# Reshaping a minibinder against a perlucin-like protein

The target is a perlucin-like protein from Palaemonidae.

Target sequence: MKVTLAITSLLVYFTACLHPAFPQSQDCQFPYQLVEDLCILIYPRERGSWFEMRLFCAEQSMGGNLVKITTPSQLSALQEAIQESGKNETHYWIAATDEGQEGLWRYTDGTDVPMGPFFWRYECSEGYPLRPLHDSNANCAALDQETHYHLADFNCQGNVGSIPFSPICQNNPY

Starting binder: MFSEEEKEFMKEVVKEAFEERGIPSDPFIEKLFSDENQGNEEEQIREYLKKKGFSEEEIDEFIEELIDLVFKKRRERRAQ

Backbone model:
């Protein structure tokens, strides 16, 4: 749910605490919307491989890359934005891969992807914490539609299973 | 910030979307993509349509269709 600013007078100041407005460093350019500190576009109508979706984000004149998620607040806000908008029928690629070194997950700018069960899919039935599998066929990361949009590793072609893969593009710099 | 080429592209697309609905828009579109405007284009479009009497559901649909049109037109330009 987006925070709505409803301030019209000084007397409304005290009654507006139910809808707090945080200072924003900048507004996002259409069609990007602010989610936490990210200018993002959730676009389920475009579907394809990780490479195709990265190219989709980068080739738009409005600029962008697949989203980079580095904090719990960013992940939680994206999960909420996907659910609240009803755009929850696809997986969503993010800017993370281990193509450069198997098992070493990095964003496309070279920074490390956060590890652990807050970010990555975890299954108690496995008897140990889930990590990205070090599988040479699962080298791209997405927000997994089937686990409330936690990170999971997938084949970069995005053609396994019945759920397609769409982009979340980010306009603001990494 | 939109480059000048990007501003002209966006003006054309938004104008087409408004014209499909019979909404006069030239002064609004010029202001929306002027150098003085520093973002918030979606919010400004929503407020403009609200003043024209559209419901929130109609405005939501318009915004989604506009986004689709932007990307459709981008693909057409690359294919030429």
């Amino acid at each position: 749910m987006k925070v709505t600013l409803a301030i019209t007078s000084l007397l409304v100041y005290f009654t507006a605490c139910l809808h707090p407005a945080f200072p924003q460093s900048q507004d996002c350019q259409f069609p990007y919307q602010l989610v936490e500190d990210l200018c993002i576009l959730i676009y389920p109508r475009e579907r394809g491989s990780w490479f195709e979706m990265r190219l989709f984000c980068a080739e738009q004149s409005m600029g962008g890359n697949l989203v980079k998620i580095t904090t719990p607040s960013q992940l939680s806000a994206l999960q909420e934005a996907i659910q609240e908008s009803g755009k929850n029928e696809t997986h969503y690629w993010i800017a993370a891969t281990d193509e450069g070194q198997e098992g070493l997950w990095r964003y496309t700018d070279g920074t490390d992807v956060p590890m652990g069960p807050f970010f990555w899919r975890y299954e108690c039935s496995e008897g140990y914490p889930l990590r990205p599998l070090h599988d040479s066929n699962a080298n791209c990361a997405a927000l997994d539609q089937e686990t409330h949009y936690h990170l999971a590793d997938f084949n970069c072609q995005g053609n396994v299973g019945s759920i397609p893969f769409s982009p979340i593009c980010q306009n603001n710099p990494y | 910030m939109f480059s000048e080429e990007e501003k002209e592209f966006m003006k054309e697309v938004v104008k087409e979307a408004f014209e499909e609905r019979g909404i006069p828009s030239d002064p609004f579109i010029e202001k929306l993509f002027s150098d003085e405007n520093q973002g918030n284009e979606e919010e400004q479009i929503r407020e403009y349509l609200k003043k024209k009497g559209f419901s929130e559901e109609e405005i939501d649909e318009f915004i989604e269709e506009l986004i689709d049109l932007v990307f459709k037109k981008r693909r057409e330009r690359r294919a030429q």

Every structure and binding outcome here is computed, and none is measured.

## Round 1

Versus the starting design, our first incumbent, the p.Phe2Gln + p.Val70Tyr variant is probably the weaker binder. Gln2, in the binder's opening loop, touches target Gln29 as phenylalanine did. In helix 4, Val70 only grazed target Phe30, whereas the larger tyrosine reaches Pro31 and Met62. However, binder Glu41 loses its hold on Phe30, which may outweigh that gain.

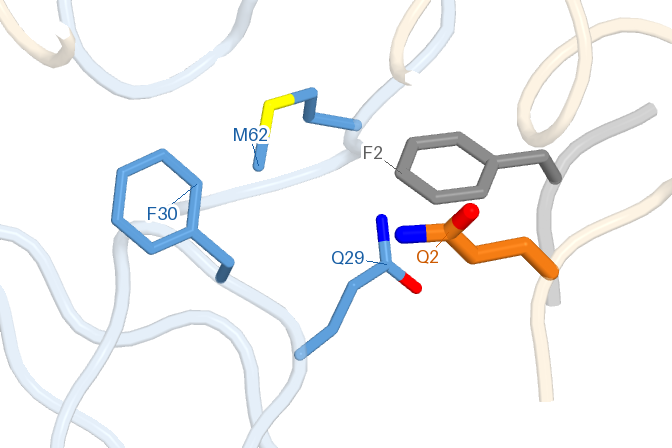
The p.Phe2Gln site near target Gln29, Phe30 and Met62, with the old side chain gray, the new one orange and target residues blue. These views use one predicted model apiece and draw its polar contacts as dashes; a bond that most other predictions lack is treated as absent in the text.

## Round 2

The pair p.Asp26Ser + p.Gln38Thr yields a binder predicted to grip the target about as firmly as the incumbent, which stays. Position 26, in helix 2, has no lasting target contact with either side chain. Loop residue 38 goes from brushing target Asp27 to brushing Gln26 and Asp27. Both sites appear peripheral.

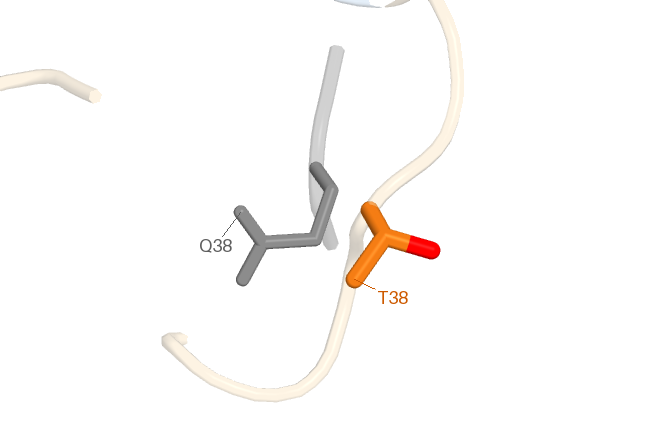
The p.Gln38Thr site, with the old binder laid onto the new pose and no target residue near enough to draw.

## Round 3

Given p.Glu64Thr + p.Arg75Lys, the model expects essentially unaltered binding, so the incumbent remains. These helix 4 replacements remove the salt bridges from binder Glu64 to target Lys87 and from binder Arg75 to target Glu46. Meanwhile, binder Asn40 and Arg78 gain hydrogen bonds to the backbones of target Cys28 and Glu59, respectively. Either these compensate or the bridges contribute little, as is common for exposed charges.

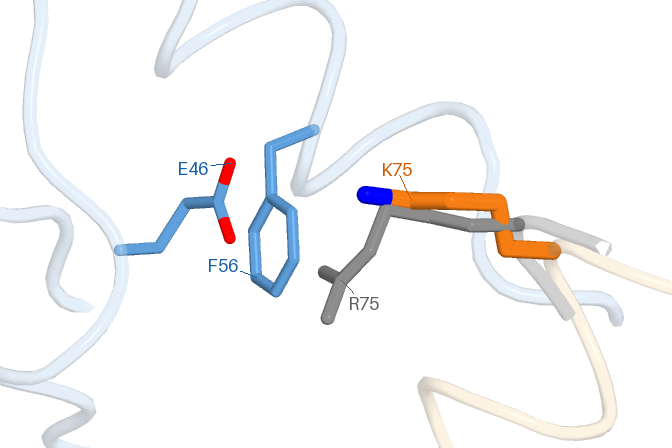
The p.Arg75Lys site with target Glu46 and Phe56.

## Round 4

Versus the incumbent, the p.Val13Thr + p.Glu42Arg variant is probably a far stronger binder, and it becomes the new incumbent. Position 13, in helix 1, makes no stable target contact before or after. In helix 3, Arg42 keeps glutamate's contact with target Phe30 and hydrogen bond to Gln33. It also lies against Gln33 and bonds to the Pro31 backbone, despite the like charge of target Lys87 nearby.

Binder Asn40 gains a backbone bond to target Cys28, binder Ile45 meets Phe30, and binder Phe71 meets Pro31, although binder Met1 releases Gln29. Arginine's reach and hydrogen-bond donors offer a plausible explanation, but neither replacement is tested alone.

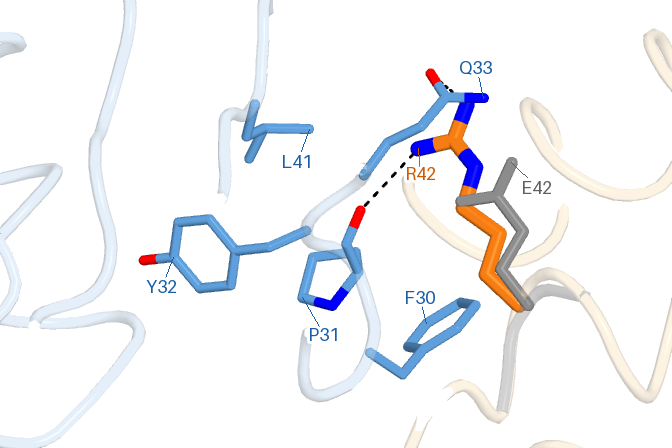
The p.Glu42Arg site with target Phe30, Pro31, Tyr32, Gln33 and Leu41, the old binder laid onto the new pose.

## Round 5

The pair p.Asn40Gln + p.Arg74Ile yields a binder predicted to grip far less firmly than the incumbent. Loop residue Asn40 was hydrogen-bonded to the target's Cys28 backbone, and Arg74 in helix 4 to target Gln60. Neither new residue keeps a steady contact: glutamine may be too long for the loop, and isoleucine's side chain cannot hydrogen-bond. The pose shifts, and binder Met10, Glu41 and Ile45 lose contacts with target Phe30.

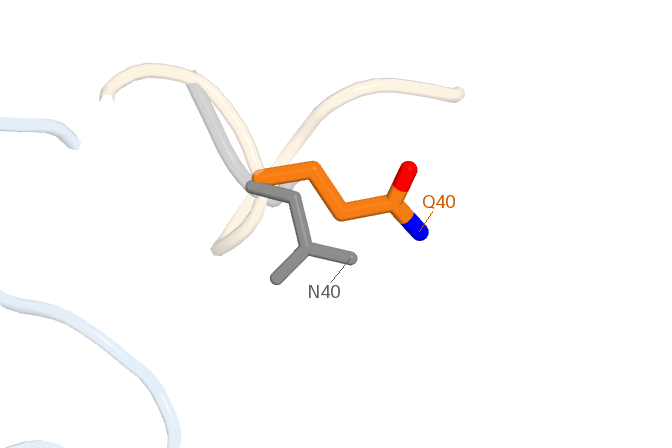
The p.Asn40Gln site, with the old binder laid onto the new pose and no target residue within drawing range.

## Round 6

Given p.Leu66Met + p.Arg74Tyr, the model expects improved binding, and this variant takes over as incumbent. Both sites are in helix 4. Met66 rests against target Phe30, as leucine did. Tyr74 keeps the bond to the target's Gln60 backbone and trades the side-chain bond for close packing, which suits a flat ring.

Binder Phe2 gains a backbone bond to target Gln29 and contact with Tyr32, while binder Met10 reaches Pro31. Some contacts lapse, including binder Ile67 with target Phe30. The benefit could come from either replacement or from this wider resettling.

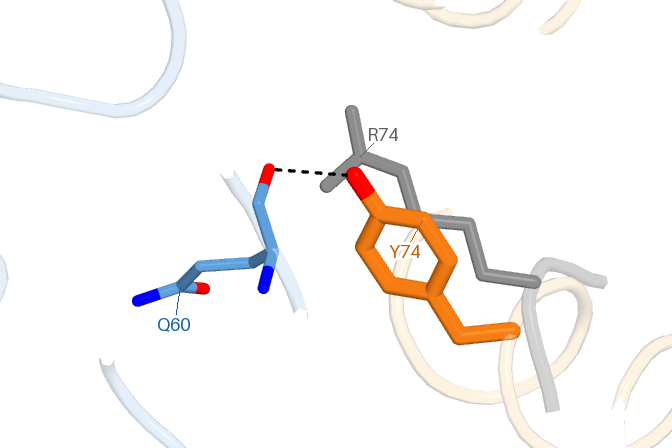
The p.Arg74Tyr site with target Gln60.

## Round 7

Versus the incumbent, the p.Ile45Trp + p.Asp68Glu variant is probably a much weaker binder. Trp45, in helix 3, still meets target Phe30. Glu68, in helix 4, preserves aspartate's hydrogen bond to target Tyr43 and salt bridge to Arg45. Local contacts thus explain little. Elsewhere, packing around Phe30 rearranges, and binder Phe2 and Asn40 lose bonds to target Gln29 and Cys28, perhaps because tryptophan needs more room.

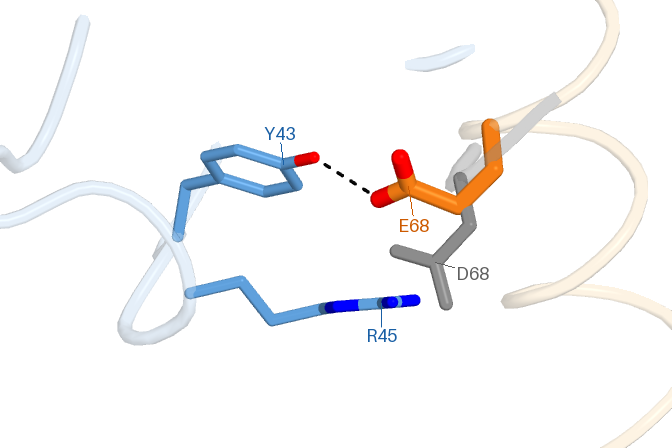
The p.Asp68Glu site with target Tyr43 and Arg45.

## Round 8

The pair p.Phe2Met + p.Arg78Ala yields a binder expected to hold much less firmly than the incumbent. Phe2 spanned target Gln29, Pro31, Tyr32 and Ser61, but methionine retains only Gln29. Ala78, in helix 4, cannot form arginine's salt bridge with target Glu59. Binder Met10 also leaves target Pro31. Lost ring packing and lost charge pairing may both matter.

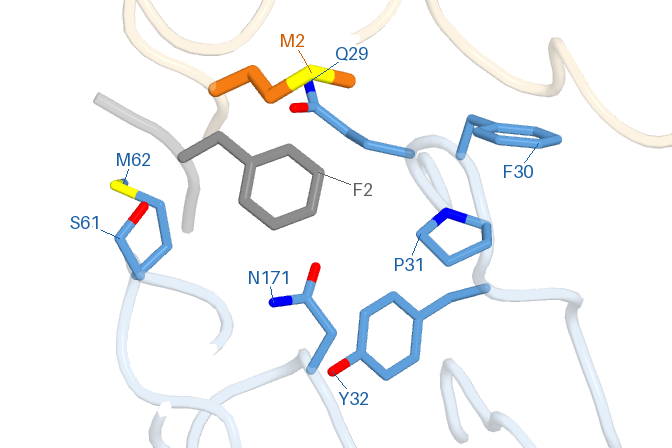
The p.Phe2Met site with target Gln29 through Tyr32, Ser61, Met62 and Asn171.

## Round 9

Given p.Met1Gln + p.Met10Val, the model expects diminished binding relative to the incumbent. Met1 shared a backbone hydrogen bond with target Met62, while Gln1 only skims Gln29 and Asn171 through Pro173. In helix 1, the shorter Val10 contacts target Phe30 and Met62 instead of Pro31. New contacts elsewhere, including a salt bridge from binder Arg75 to target Glu46, apparently do not compensate.

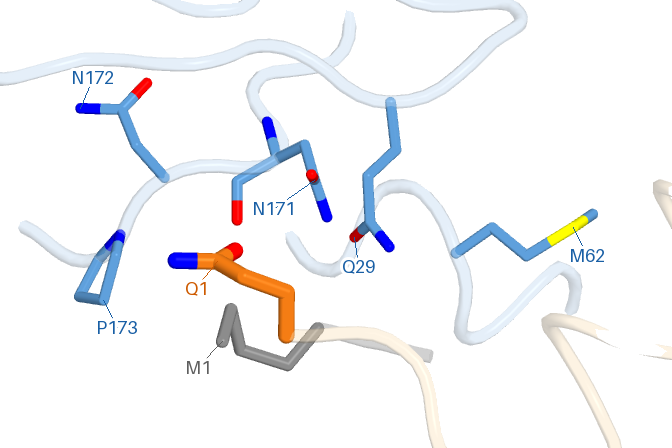
The p.Met1Gln site with target Gln29, Met62 and Asn171 through Pro173.

## Round 10

Versus the incumbent, the p.Phe2Tyr + p.Glu64Leu variant is probably far weaker. The model cannot place it reliably, so there are no new contacts to interpret. Tyrosine adds a hydroxyl to a ring that sat against target Pro31 and Tyr32, and leucine removes the charge that paired with target Lys87. That bridge was lost without an evident penalty in round 3, so its absence alone seems an unlikely explanation.

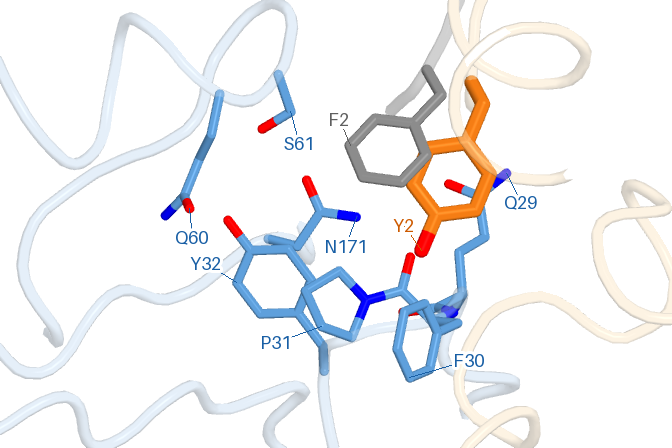
The p.Phe2Tyr site laid onto the earlier design's pose, with target Gln29 through Tyr32, Gln60, Ser61 and Asn171.

## Round 11

The pair p.Phe2Met + p.Ile67Thr yields a binder predicted to grip far more loosely than the incumbent. Met2 again touches only target Gln29, now without the backbone bond. In helix 4, Thr67 keeps isoleucine's contacts with target Pro31 and Tyr43 but loses Leu41. A smaller, polar side chain probably suits this hydrophobic patch poorly. Binder Met10 again separates from target Pro31.

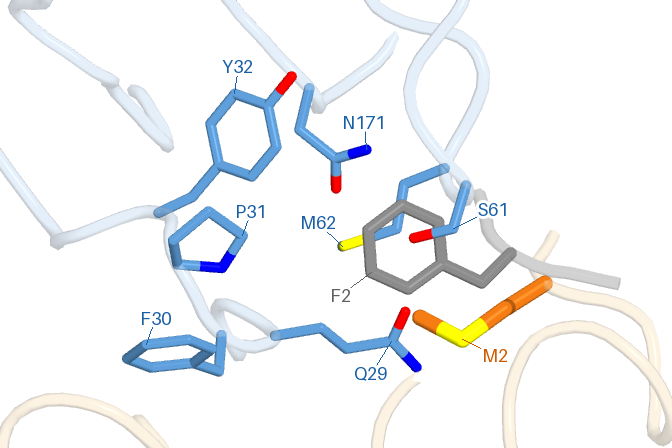
The p.Phe2Met site with target Gln29 through Tyr32, Ser61, Met62 and Asn171.

## Round 12

Given p.Met1Trp + p.Met66Tyr, the model expects sharply diminished binding compared with the incumbent and finds no dependable arrangement. The original methionines bonded to the target's Met62 backbone and lay against its Phe30, respectively. Bulky rings might crowd either site, but there are no contacts to confirm this.

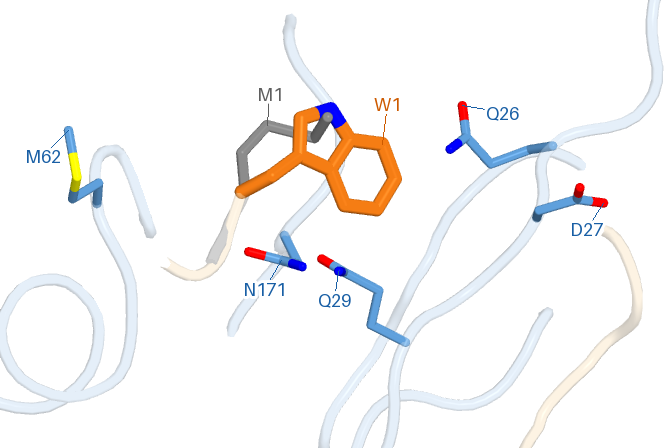
The p.Met1Trp site laid onto the earlier design's pose, with target Gln26, Asp27, Gln29, Met62 and Asn171.

## Round 13

Versus the incumbent, the p.Phe2Tyr + p.Tyr74Arg variant is probably much weaker. Tyr2 bonds to the target's Phe30 backbone and touches Gln29, Ser61 and Met62, but gives up Pro31 and Tyr32. Arg74 contacts target Gln60 much as tyrosine did. Binder Met10 loses target Pro31, and binder Gly39 and Glu41 lose backbone bonds to Asp27 and Cys28. Since arginine served at 74 in earlier incumbents, suspicion leans toward position 2.

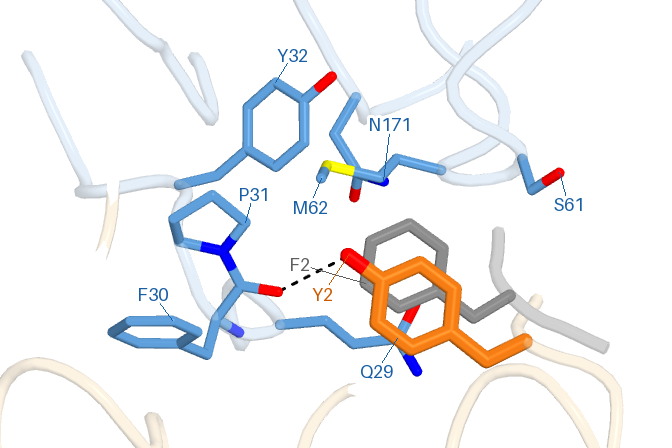
The p.Phe2Tyr site with target Gln29 through Tyr32, Ser61, Met62 and Asn171.

## Round 14

The pair p.Met10Phe + p.Ile45Leu yields a binder expected to grip much less firmly than the incumbent. Met10 sat against target Pro31 and Ile45 against Phe30, yet both new side chains merely graze Phe30. Binder Val14 loses that ring too. All these residues are hydrophobic, which suggests that shape matters here as well.

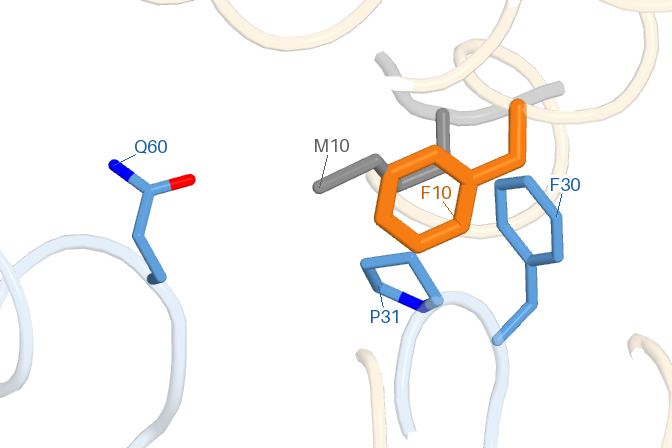
The p.Met10Phe site with target Phe30, Pro31 and Gln60.

## Round 15

Given p.Phe2Pro + p.Gly39Arg, the model expects greatly diminished binding relative to the incumbent. Pro2 touches only target Gln29 and loses the backbone bond to it. Loop residue Gly39 made a backbone bond to target Asp27, which arginine only brushes despite its opposite charge. Binder Asn40 also releases target Cys28, so glycine's flexibility may help this loop sit correctly.

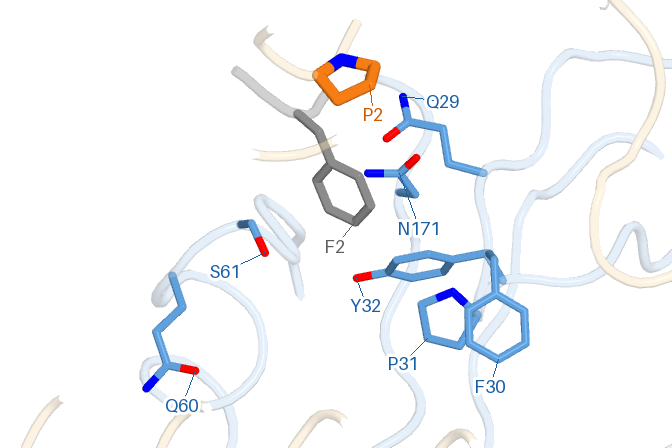
The p.Phe2Pro site with target Gln29 through Tyr32, Gln60, Ser61 and Asn171.

## The resulting design

The round 6 incumbent is the best overall, carrying p.Val13Thr + p.Glu42Arg + p.Leu66Met + p.Arg74Tyr. Its interface is confidently modelled, and it is predicted to bind far better than the start.

Final binder: MFSEEEKEFMKETVKEAFEERGIPSDPFIEKLFSDENQGNEREQIREYLKKKGFSEEEIDEFIEEMIDLVFKKYRERRAQ

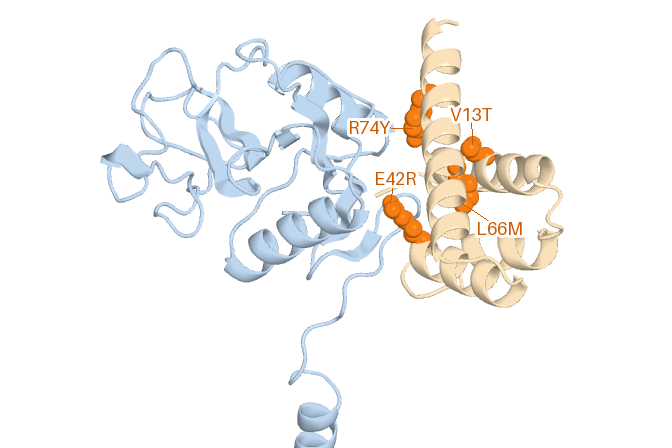
The final complex, with the target pale blue, the binder pale orange and side chains that differ from the start shown as orange spheres.

## What this target wants

The predictions favor well-fitted hydrophobic side chains around target Phe30 and Pro31, supplied by binder Met10, Val14, Ile45, Met66 and Ile67. Binder Phe71 extends this surface across target Leu41, Tyr43, Phe56 and Gln60. At binder position 2, they favor phenylalanine: every variant replacing it fares worse, though each carries another change.

Around that core, the predictions favor hydrogen bonds to the target's exposed backbone, from binder Gly39, Asn40, Glu41 and Arg42 to the stretch from Asp27 to Pro31. They also favor binder Tyr74 against target Gln60. The final design keeps binder Asp68 paired with target Arg45 and binder Arg78 with target Glu59, while the salt bridges from binder positions 64 and 75 look more dispensable.

With the caution that all replacements come in pairs, the predictions argue against bulky rings at binder positions 1, 10, 45 and 66, a small polar residue at 67, and longer side chains at 39 and 40.